The target was an SCP2 domain-containing protein from unclassified Chloroflexota.

Target sequence: MLRAVVSLSIDYLGKLCKGFDLAEEKMAKFPTPQWTQAFMDKLNHDAQYGEIARNWEGDIYLIIDPSGSLSSQVVMYFDLWHGKCRQAYVVDNLDAQKPAFTFKAPYDTMVRVMKGELHVMQALLTRKVHLEGNFTVLMRSVPVVLDFVRCAQEITDSIV

Starting minibinder: NPEPEIAKRLRSFIELFKEEGIQAVIEVPAYAIEELSPEENLEALREKYKDMEGKEALKDILRSFYYRNPDNYEGLMSEEELEEVVAEVDDV

Co-folded model of the target and the binder:
Amino acid sequence: MLRAVVSLSIDYLGKLCKGFDLAEEKMAKFPTPQWTQAFMDKLNHDAQYGEIARNWEGDIYLIIDPSGSLSSQVVMYFDLWHGKCRQAYVVDNLDAQKPAFTFKAPYDTMVRVMKGELHVMQALLTRKVHLEGNFTVLMRSVPVVLDFVRCAQEITDSIV
Amino acid sequence: NPEPEIAKRLRSFIELFKEEGIQAVIEVPAYAIEELSPEENLEALREKYKDMEGKEALKDILRSFYYRNPDNYEGLMSEEELEEVVAEVDDV
């Protein structure tokens, strides 16, 4: 897909947004509760995601296992529905929801995806990220997966 | 024992073929080949399969995906089980 960038408009808006706090639009430390909320806000306001994911129906767990600098598991829930995220939070109990999909990987693997060092579809197909859920549905929805990850990358300021 | 995860994934390619046709299936392995960009991989895969019947292309994709994942042999799926899944393509 072409990146259609309206660079003059983006540059102008970037200058206006510097008059507001930079934290207003962004940028949070992965994988904190603040990141979870920033990501939900991003998904709900990103026009590209809204269009690409407009037919998506399926809530998810993102399960981040301890590795590297992360000492304990973090689980996040996202209620993804028709181009919106209706609810998002850090989960204390895996039984709190029964999501349509779970994506589970070590923290260091998730970091590589966030940095663009590991392509998310490659990670899924080679099982570096473990998927539970209907894999055929996922394969039909590659653009949705890619754009979900793009949104996550754009709001990630730092990594714990 | 329950069906190996790799067998479920191979059958997911068959389901994608039934729903969307061979062109959708060809796009998936483009993301699994690390040596080139997805765009370059897709161009090469489309050229490879351009004159191949859809079911024969699907069979080649299933085998290629199996062999590109070396861990697939260890407790996941035998070559005999692979060929049983590949043979299911004939019935689609």

All structures and binding outcomes here were computed, not measured.

The Glu20Ala+Asp71Thr variant was predicted to bind the target far worse than the starting design, which remained the running best. Binder Glu20, in helix 1, had rested against target Arg140, while Asp71 in helix 4 had no consistent contact. The variant could not be placed reliably on the target. Removing an acid beside an arginine seemed the likelier cause, though the mutations were not tested separately.

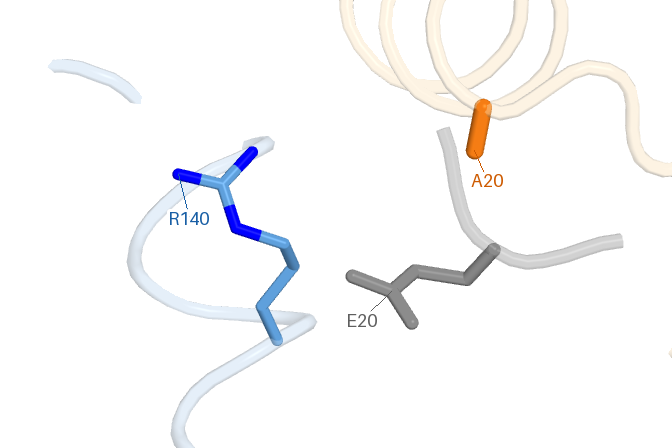
Glu20Ala near target Arg140, overlaid on the earlier pose, with the old side chain gray, the new one orange and the target blue. Each close-up shows one of several predicted models, with close polar atoms joined by dashes; the text follows the consensus of the predictions, so the two can differ.

As a variant of the running best, Glu19Leu+Asn69Gln was a stronger predicted binder, and it was carried forward. In binder helix 4, Asn69 had only grazed target Leu125 and Thr126. Gln69 hydrogen-bonded to the Leu125 backbone and to target Arg127, probably because its extra methylene brought the amide within reach. In helix 1, Glu19 had brushed target Arg140, and Leu19 was similarly peripheral, near Thr136 and Arg140. Binder Glu20 gained a salt bridge to that arginine, so either mutation could have helped.

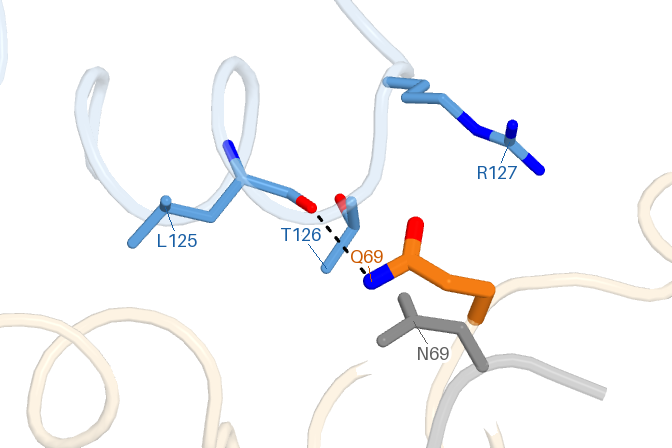
Asn69Gln with target Leu125, Thr126 and Arg127.

Phe13Met+Val28Tyr was a loss for predicted binding and was dropped. In binder helix 2, Tyr28 kept valine's contacts with target Leu125 and Met139 and added Phe135. In helix 1, however, Met13 lost the contact that Phe13 had made with Met139, and binder Leu16 also left that methionine. The bulkier tyrosine, the missing phenylalanine ring or both may have disturbed this hydrophobic cluster.

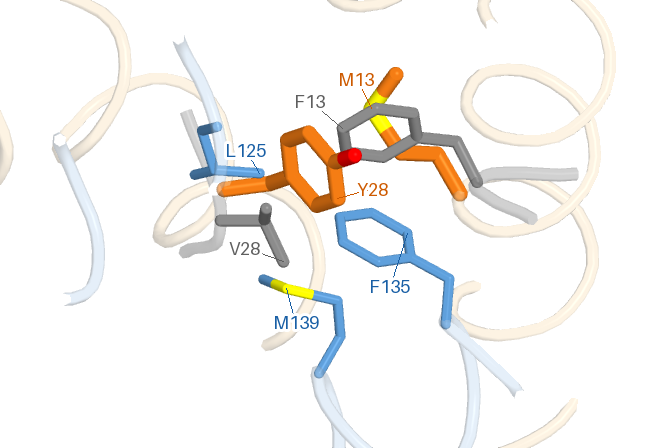
Val28Tyr and Phe13Met with target Leu125, Phe135 and Met139.

Under Ser12Asp+Leu19Gln, modelled affinity went down sharply, and the running best stood. Binder Ser12, in helix 1, had sat against target Phe135, its backbone hydrogen-bonded to Thr136, whereas Leu19 had only skimmed target Thr136 and Arg140. No dependable complex emerged. A plausible reason was the cost of stripping water from a carboxylate beside an aromatic ring.

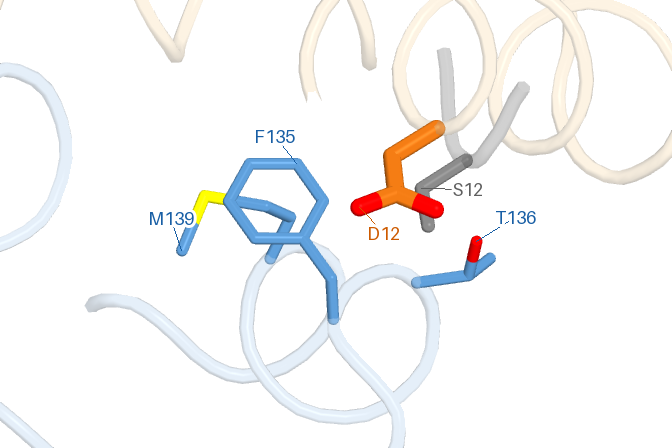
Ser12Asp with target Phe135, Thr136 and Met139.

With Ser12Arg+Phe65Lys in place, the binder was computed to fall far short of the running best, with no well-defined binding mode. Arginine put a long, charged side chain where serine had fitted against target Phe135. In binder helix 4, lysine replaced a ring that had covered target Leu125. Either charge could have been unwelcome on these nonpolar surfaces.

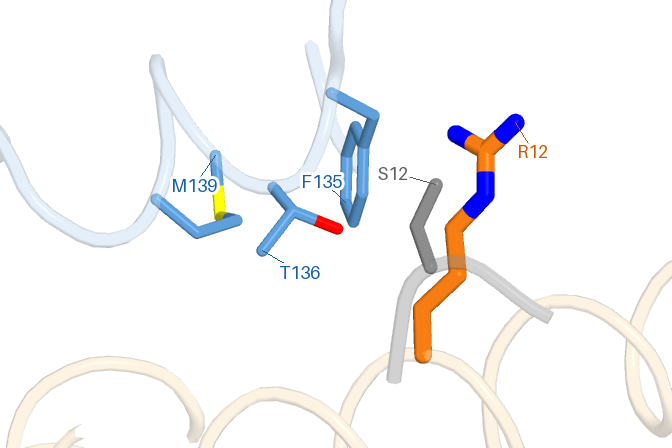
Ser12Arg with target Phe135, Thr136 and Met139.

The Glu5Arg+Glu20Leu variant was expected to bind far worse than the running best, and its position on the target was uncertain. Both mutations lay in binder helix 1, where Glu5 had only grazed target Leu131. Glu20 had both packed against target Arg140 and paired with its charge. Leucine could not supply that salt bridge, although the charge reversal at position 5 may also have hurt.

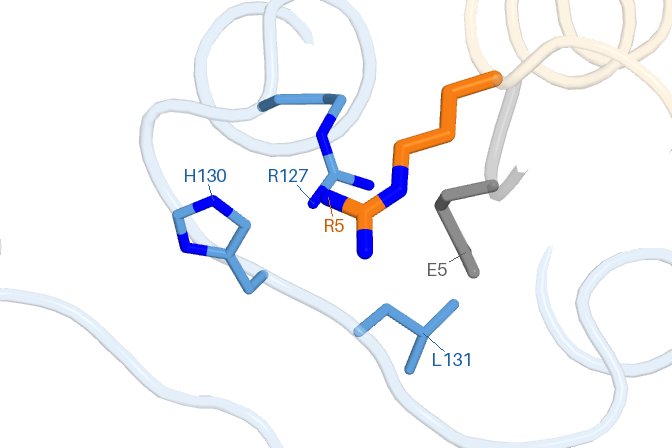
Glu5Arg with target Arg127, His130 and Leu131.

Compared with the running best, Glu5Arg+Tyr31Leu was a much weaker predicted binder and yielded no trustworthy complex. Binder Tyr31, in helix 2, had spanned target His119, Met121 and Val142, a surface that leucine was probably too small to cover. Because Glu5Arg was again present, the loss could not be assigned to the missing ring alone.

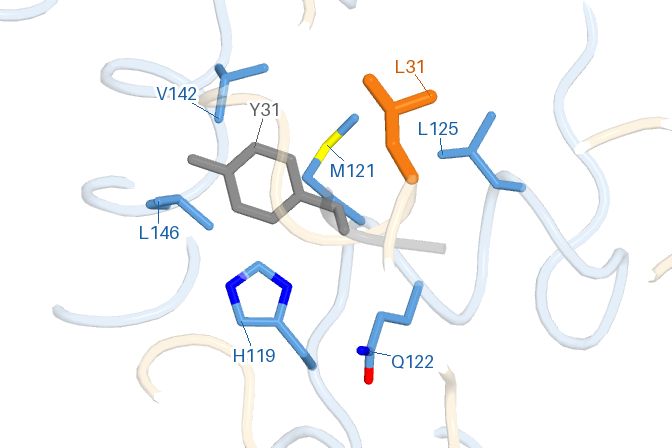
Tyr31Leu with target His119, Met121, Gln122, Leu125, Val142 and Leu146.

Glu20Leu+Leu36Gln was a large loss for modelled binding and was discarded. Binder Leu36, in a loop, had made only glancing contact with target Gln122. The variant's contacts could not be read reliably, but a repeat setback without Glu5Arg strengthened the inference that the salt bridge from binder Glu20 to target Arg140 mattered.

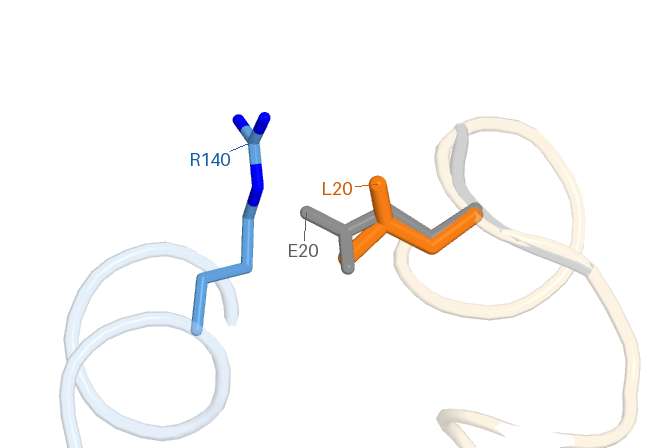
Glu20Leu near target Arg140, overlaid on the earlier pose.

Under Ala24Tyr+Val28Ile, predicted affinity went up, giving a new running best. Both positions lay in binder helix 2. Ala24 had made no lasting contact, whereas Tyr24 lay against target Met139 and Arg140 and hydrogen-bonded to the Met139 backbone, a setting suited to a ring tipped with a hydroxyl. Ile28 kept valine's contacts with target Leu125 and Met139. Binder Leu16 gained contact with target Thr136, while Ser12 lost its backbone hydrogen bond and Phe13 left Met139. Tyrosine's reach offered the most visible explanation, though isoleucine may have contributed.

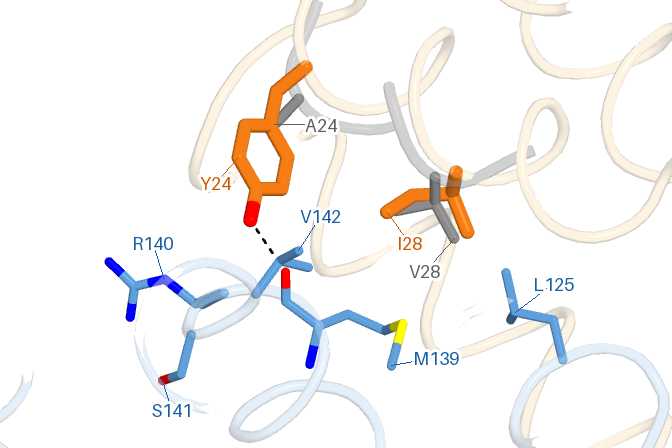
Val28Ile and Ala24Tyr with target Leu125, Met139, Arg140, Ser141 and Val142.

With Leu36Gly+Leu76Glu in place, the binder outperformed the running best in the predictions and replaced it. Neither loop leucine had been in steady contact with the target, nor was Gly36. Glu76 formed a salt bridge with target Arg127, and binder Arg9 no longer sat close to that like charge. Binder Phe13 also met target Phe135. Better charge pairing was a reasonable explanation, but glycine's flexibility could have played a part.

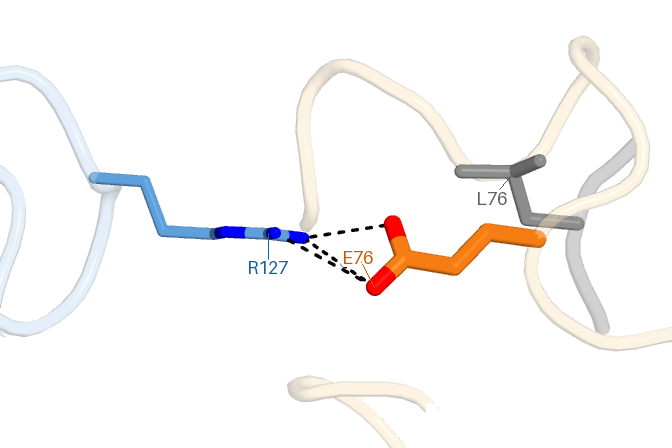
Leu76Glu with target Arg127.

The Ser12Asp+Phe65Tyr variant was modelled as binding far worse and was not kept. Binder Tyr65 stayed against target Leu125 and added a hydrogen bond to its backbone. Asp12 still touched target Phe135 but lost serine's packing and hydrogen bond with Thr136. Along binder helix 1, Glu5 lost target Arg127, Arg9 lost its bond to the Leu124 backbone, and Glu15 lost Thr136. Together with the earlier Ser12 variants, this suggested that the helix needed a small, neutral residue here to seat closely.

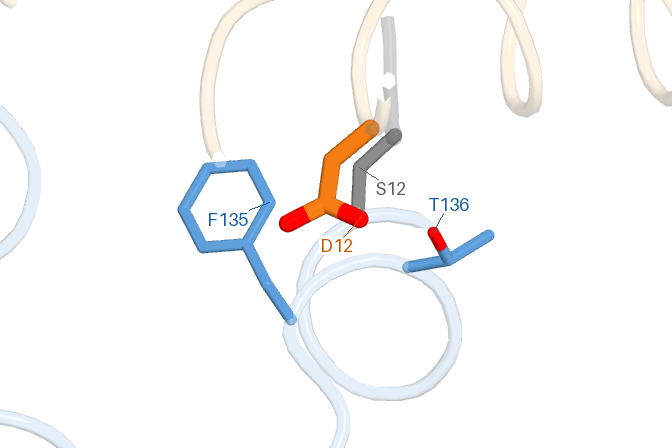
Ser12Asp with target Phe135 and Thr136.

As a variant of the running best, Arg9Trp+Glu20Leu was computed to be a much weaker binder, with no settled placement. Binder Arg9 had lain against target Phe135 and hydrogen-bonded to the Leu124 backbone, a combination that a rigid indole might not reproduce. The salt bridge from binder Glu20 to target Arg140 was also removed again, leaving tryptophan's own effect unknown.

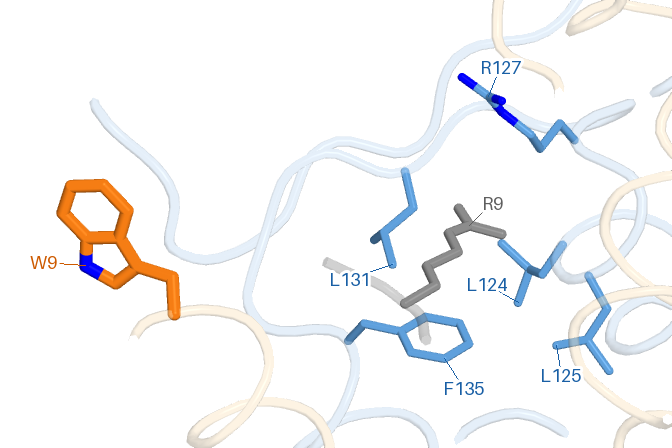
Arg9Trp overlaid on the earlier pose, with target Leu124, Leu125, Arg127, Leu131 and Phe135.

Ile33Val+Gln69His was a heavy loss for predicted binding and was rejected. The backbone of binder Ile33, in a loop, had hydrogen-bonded to target Gln122, which Val33 merely brushed. His69 lost glutamine's bond to the target Leu125 backbone and only skimmed Leu125 and Thr126. The binder shifted, and its Tyr31 came off Leu125. These hydrogen bonds may have helped hold it in register.

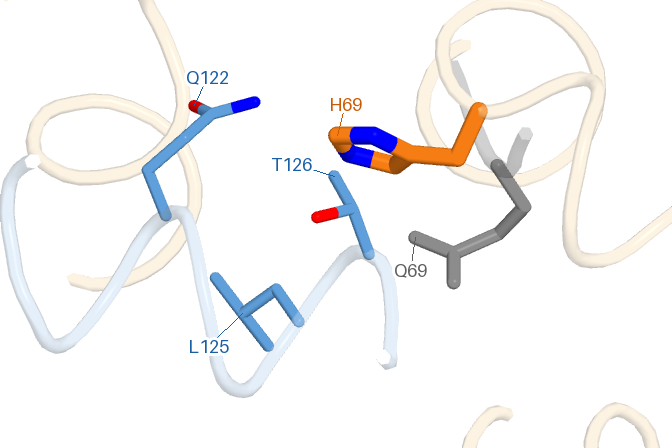
Gln69His with target Gln122, Leu125 and Thr126, the old binder overlaid on the new pose.

Under Gly54Pro+Pro70Lys, computed affinity rose, and both helix 4 mutations were kept. Binder position 54 made no steady contact before or after, and Lys70 gave up proline's packing against target Thr126 and Arg127. That arginine traded its salt bridge with binder Glu76 for one with Glu5. Binder Arg9 again approached its like charge and lost the bond to target Leu124, while the backbone of binder Tyr31 gained one to target Gln122. These mixed changes did not explain the gain; an effect on the helix itself was possible.

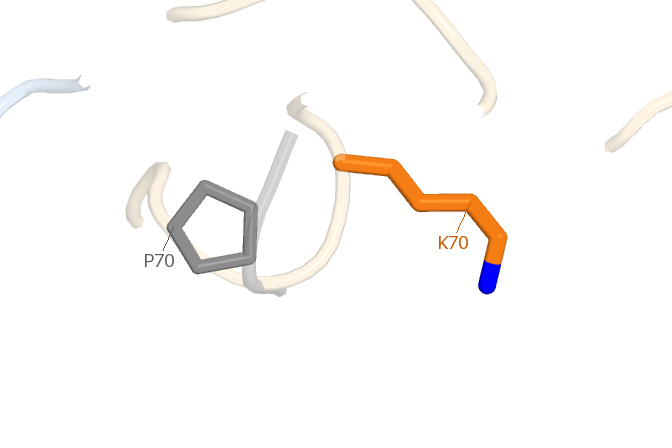
Pro70Lys, the old binder overlaid on the new pose, with no target residue near enough to draw.

With Pro29Phe+Pro38Ser in place, the binder was predicted to outperform the running best and succeeded it. Neither position, in helices 2 and 3 respectively, engaged the target before or after. The backbone of binder Asn72 gained a hydrogen bond to target Arg127, while Glu5 lost its contacts there and Ser12 lost a hydrogen bond to target Thr136. The contacts gave no clear reason, though replacing prolines may have relaxed the helices.

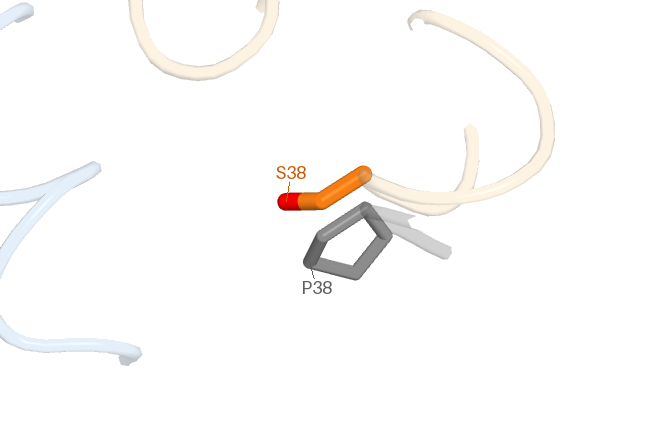
Pro38Ser, with no target residue near enough to draw.

The Ile28Phe+Gln69His variant was expected to bind far worse and was dropped. Binder Phe28 kept target Leu125 and Met139 and added Met121, Phe135 and Val142, while His69 touched target Thr126 as glutamine had. Binder Phe13 regained Met139, but Tyr31 left Leu125 and Asn72 lost its backbone bond to target Arg127. As with Tyr28, a ring here may have crowded its neighbours despite touching more of the target. However, Gln69His had also featured in an earlier large loss.

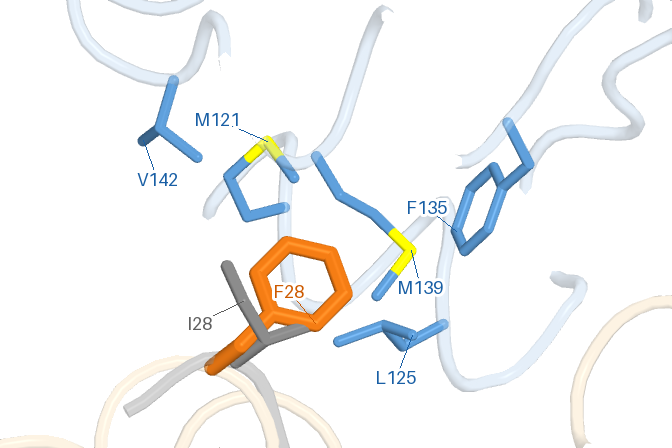
Ile28Phe with target Met121, Leu125, Phe135, Met139 and Val142.

The overall best design carried Glu19Leu+Asn69Gln, Ala24Tyr+Val28Ile, Leu36Gly+Leu76Glu, Gly54Pro+Pro70Lys and Pro29Phe+Pro38Ser. It was predicted to bind far better than the start, through a confidently modelled interface.

Final sequence: NPEPEIAKRLRSFIELFKLEGIQYVIEIFAYAIEEGSSEENLEALREKYKDMEPKEALKDILRSFYYRQKDNYEGEMSEEELEEVVAEVDDV

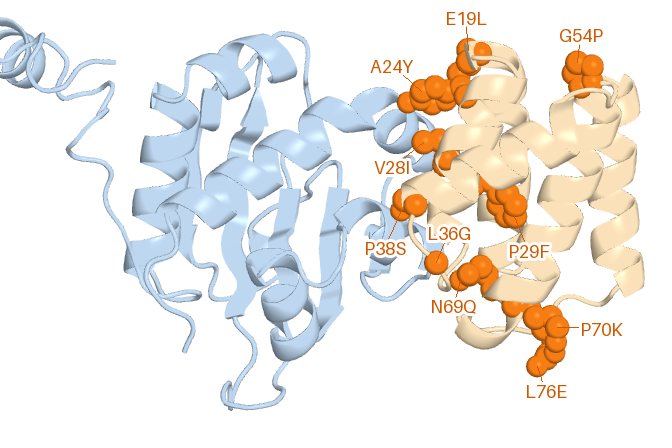
The final complex, with the target pale blue, the binder pale orange and side chains that differ from the start as orange spheres.

The predictions favored a binder that covered target Leu125, Phe135 and Met139 with nonpolar side chains: Phe13, Leu16, Ala32 and a medium-sized branched residue at 28. Tyrosines extended that cover, with binder Tyr24 on target Met139 and Arg140, and Tyr31 on target His119, Met121 and Leu125. Small, neutral Ser12 suited target Phe135 and Thr136, and Gln69 suited the edge at target Leu125 and Thr126. Acids met the surrounding positive charges, with binder Glu20, Glu34 and Glu74 finally paired to target Arg140, Lys128 and Arg127 respectively, while the backbone of binder residues 33 and 34 held target Gln122.

The predictions disfavored variants that removed Glu20, put a charge at 12, an aromatic ring at 28 or histidine at 69, or carried Arg5. Replacing Arg9, Phe13, Tyr31 or Ile33, or putting lysine at 65, also accompanied losses, on thinner evidence. Every mutation came with a partner, so these preferences remained inferences, firmest where the same outcome recurred with different partners.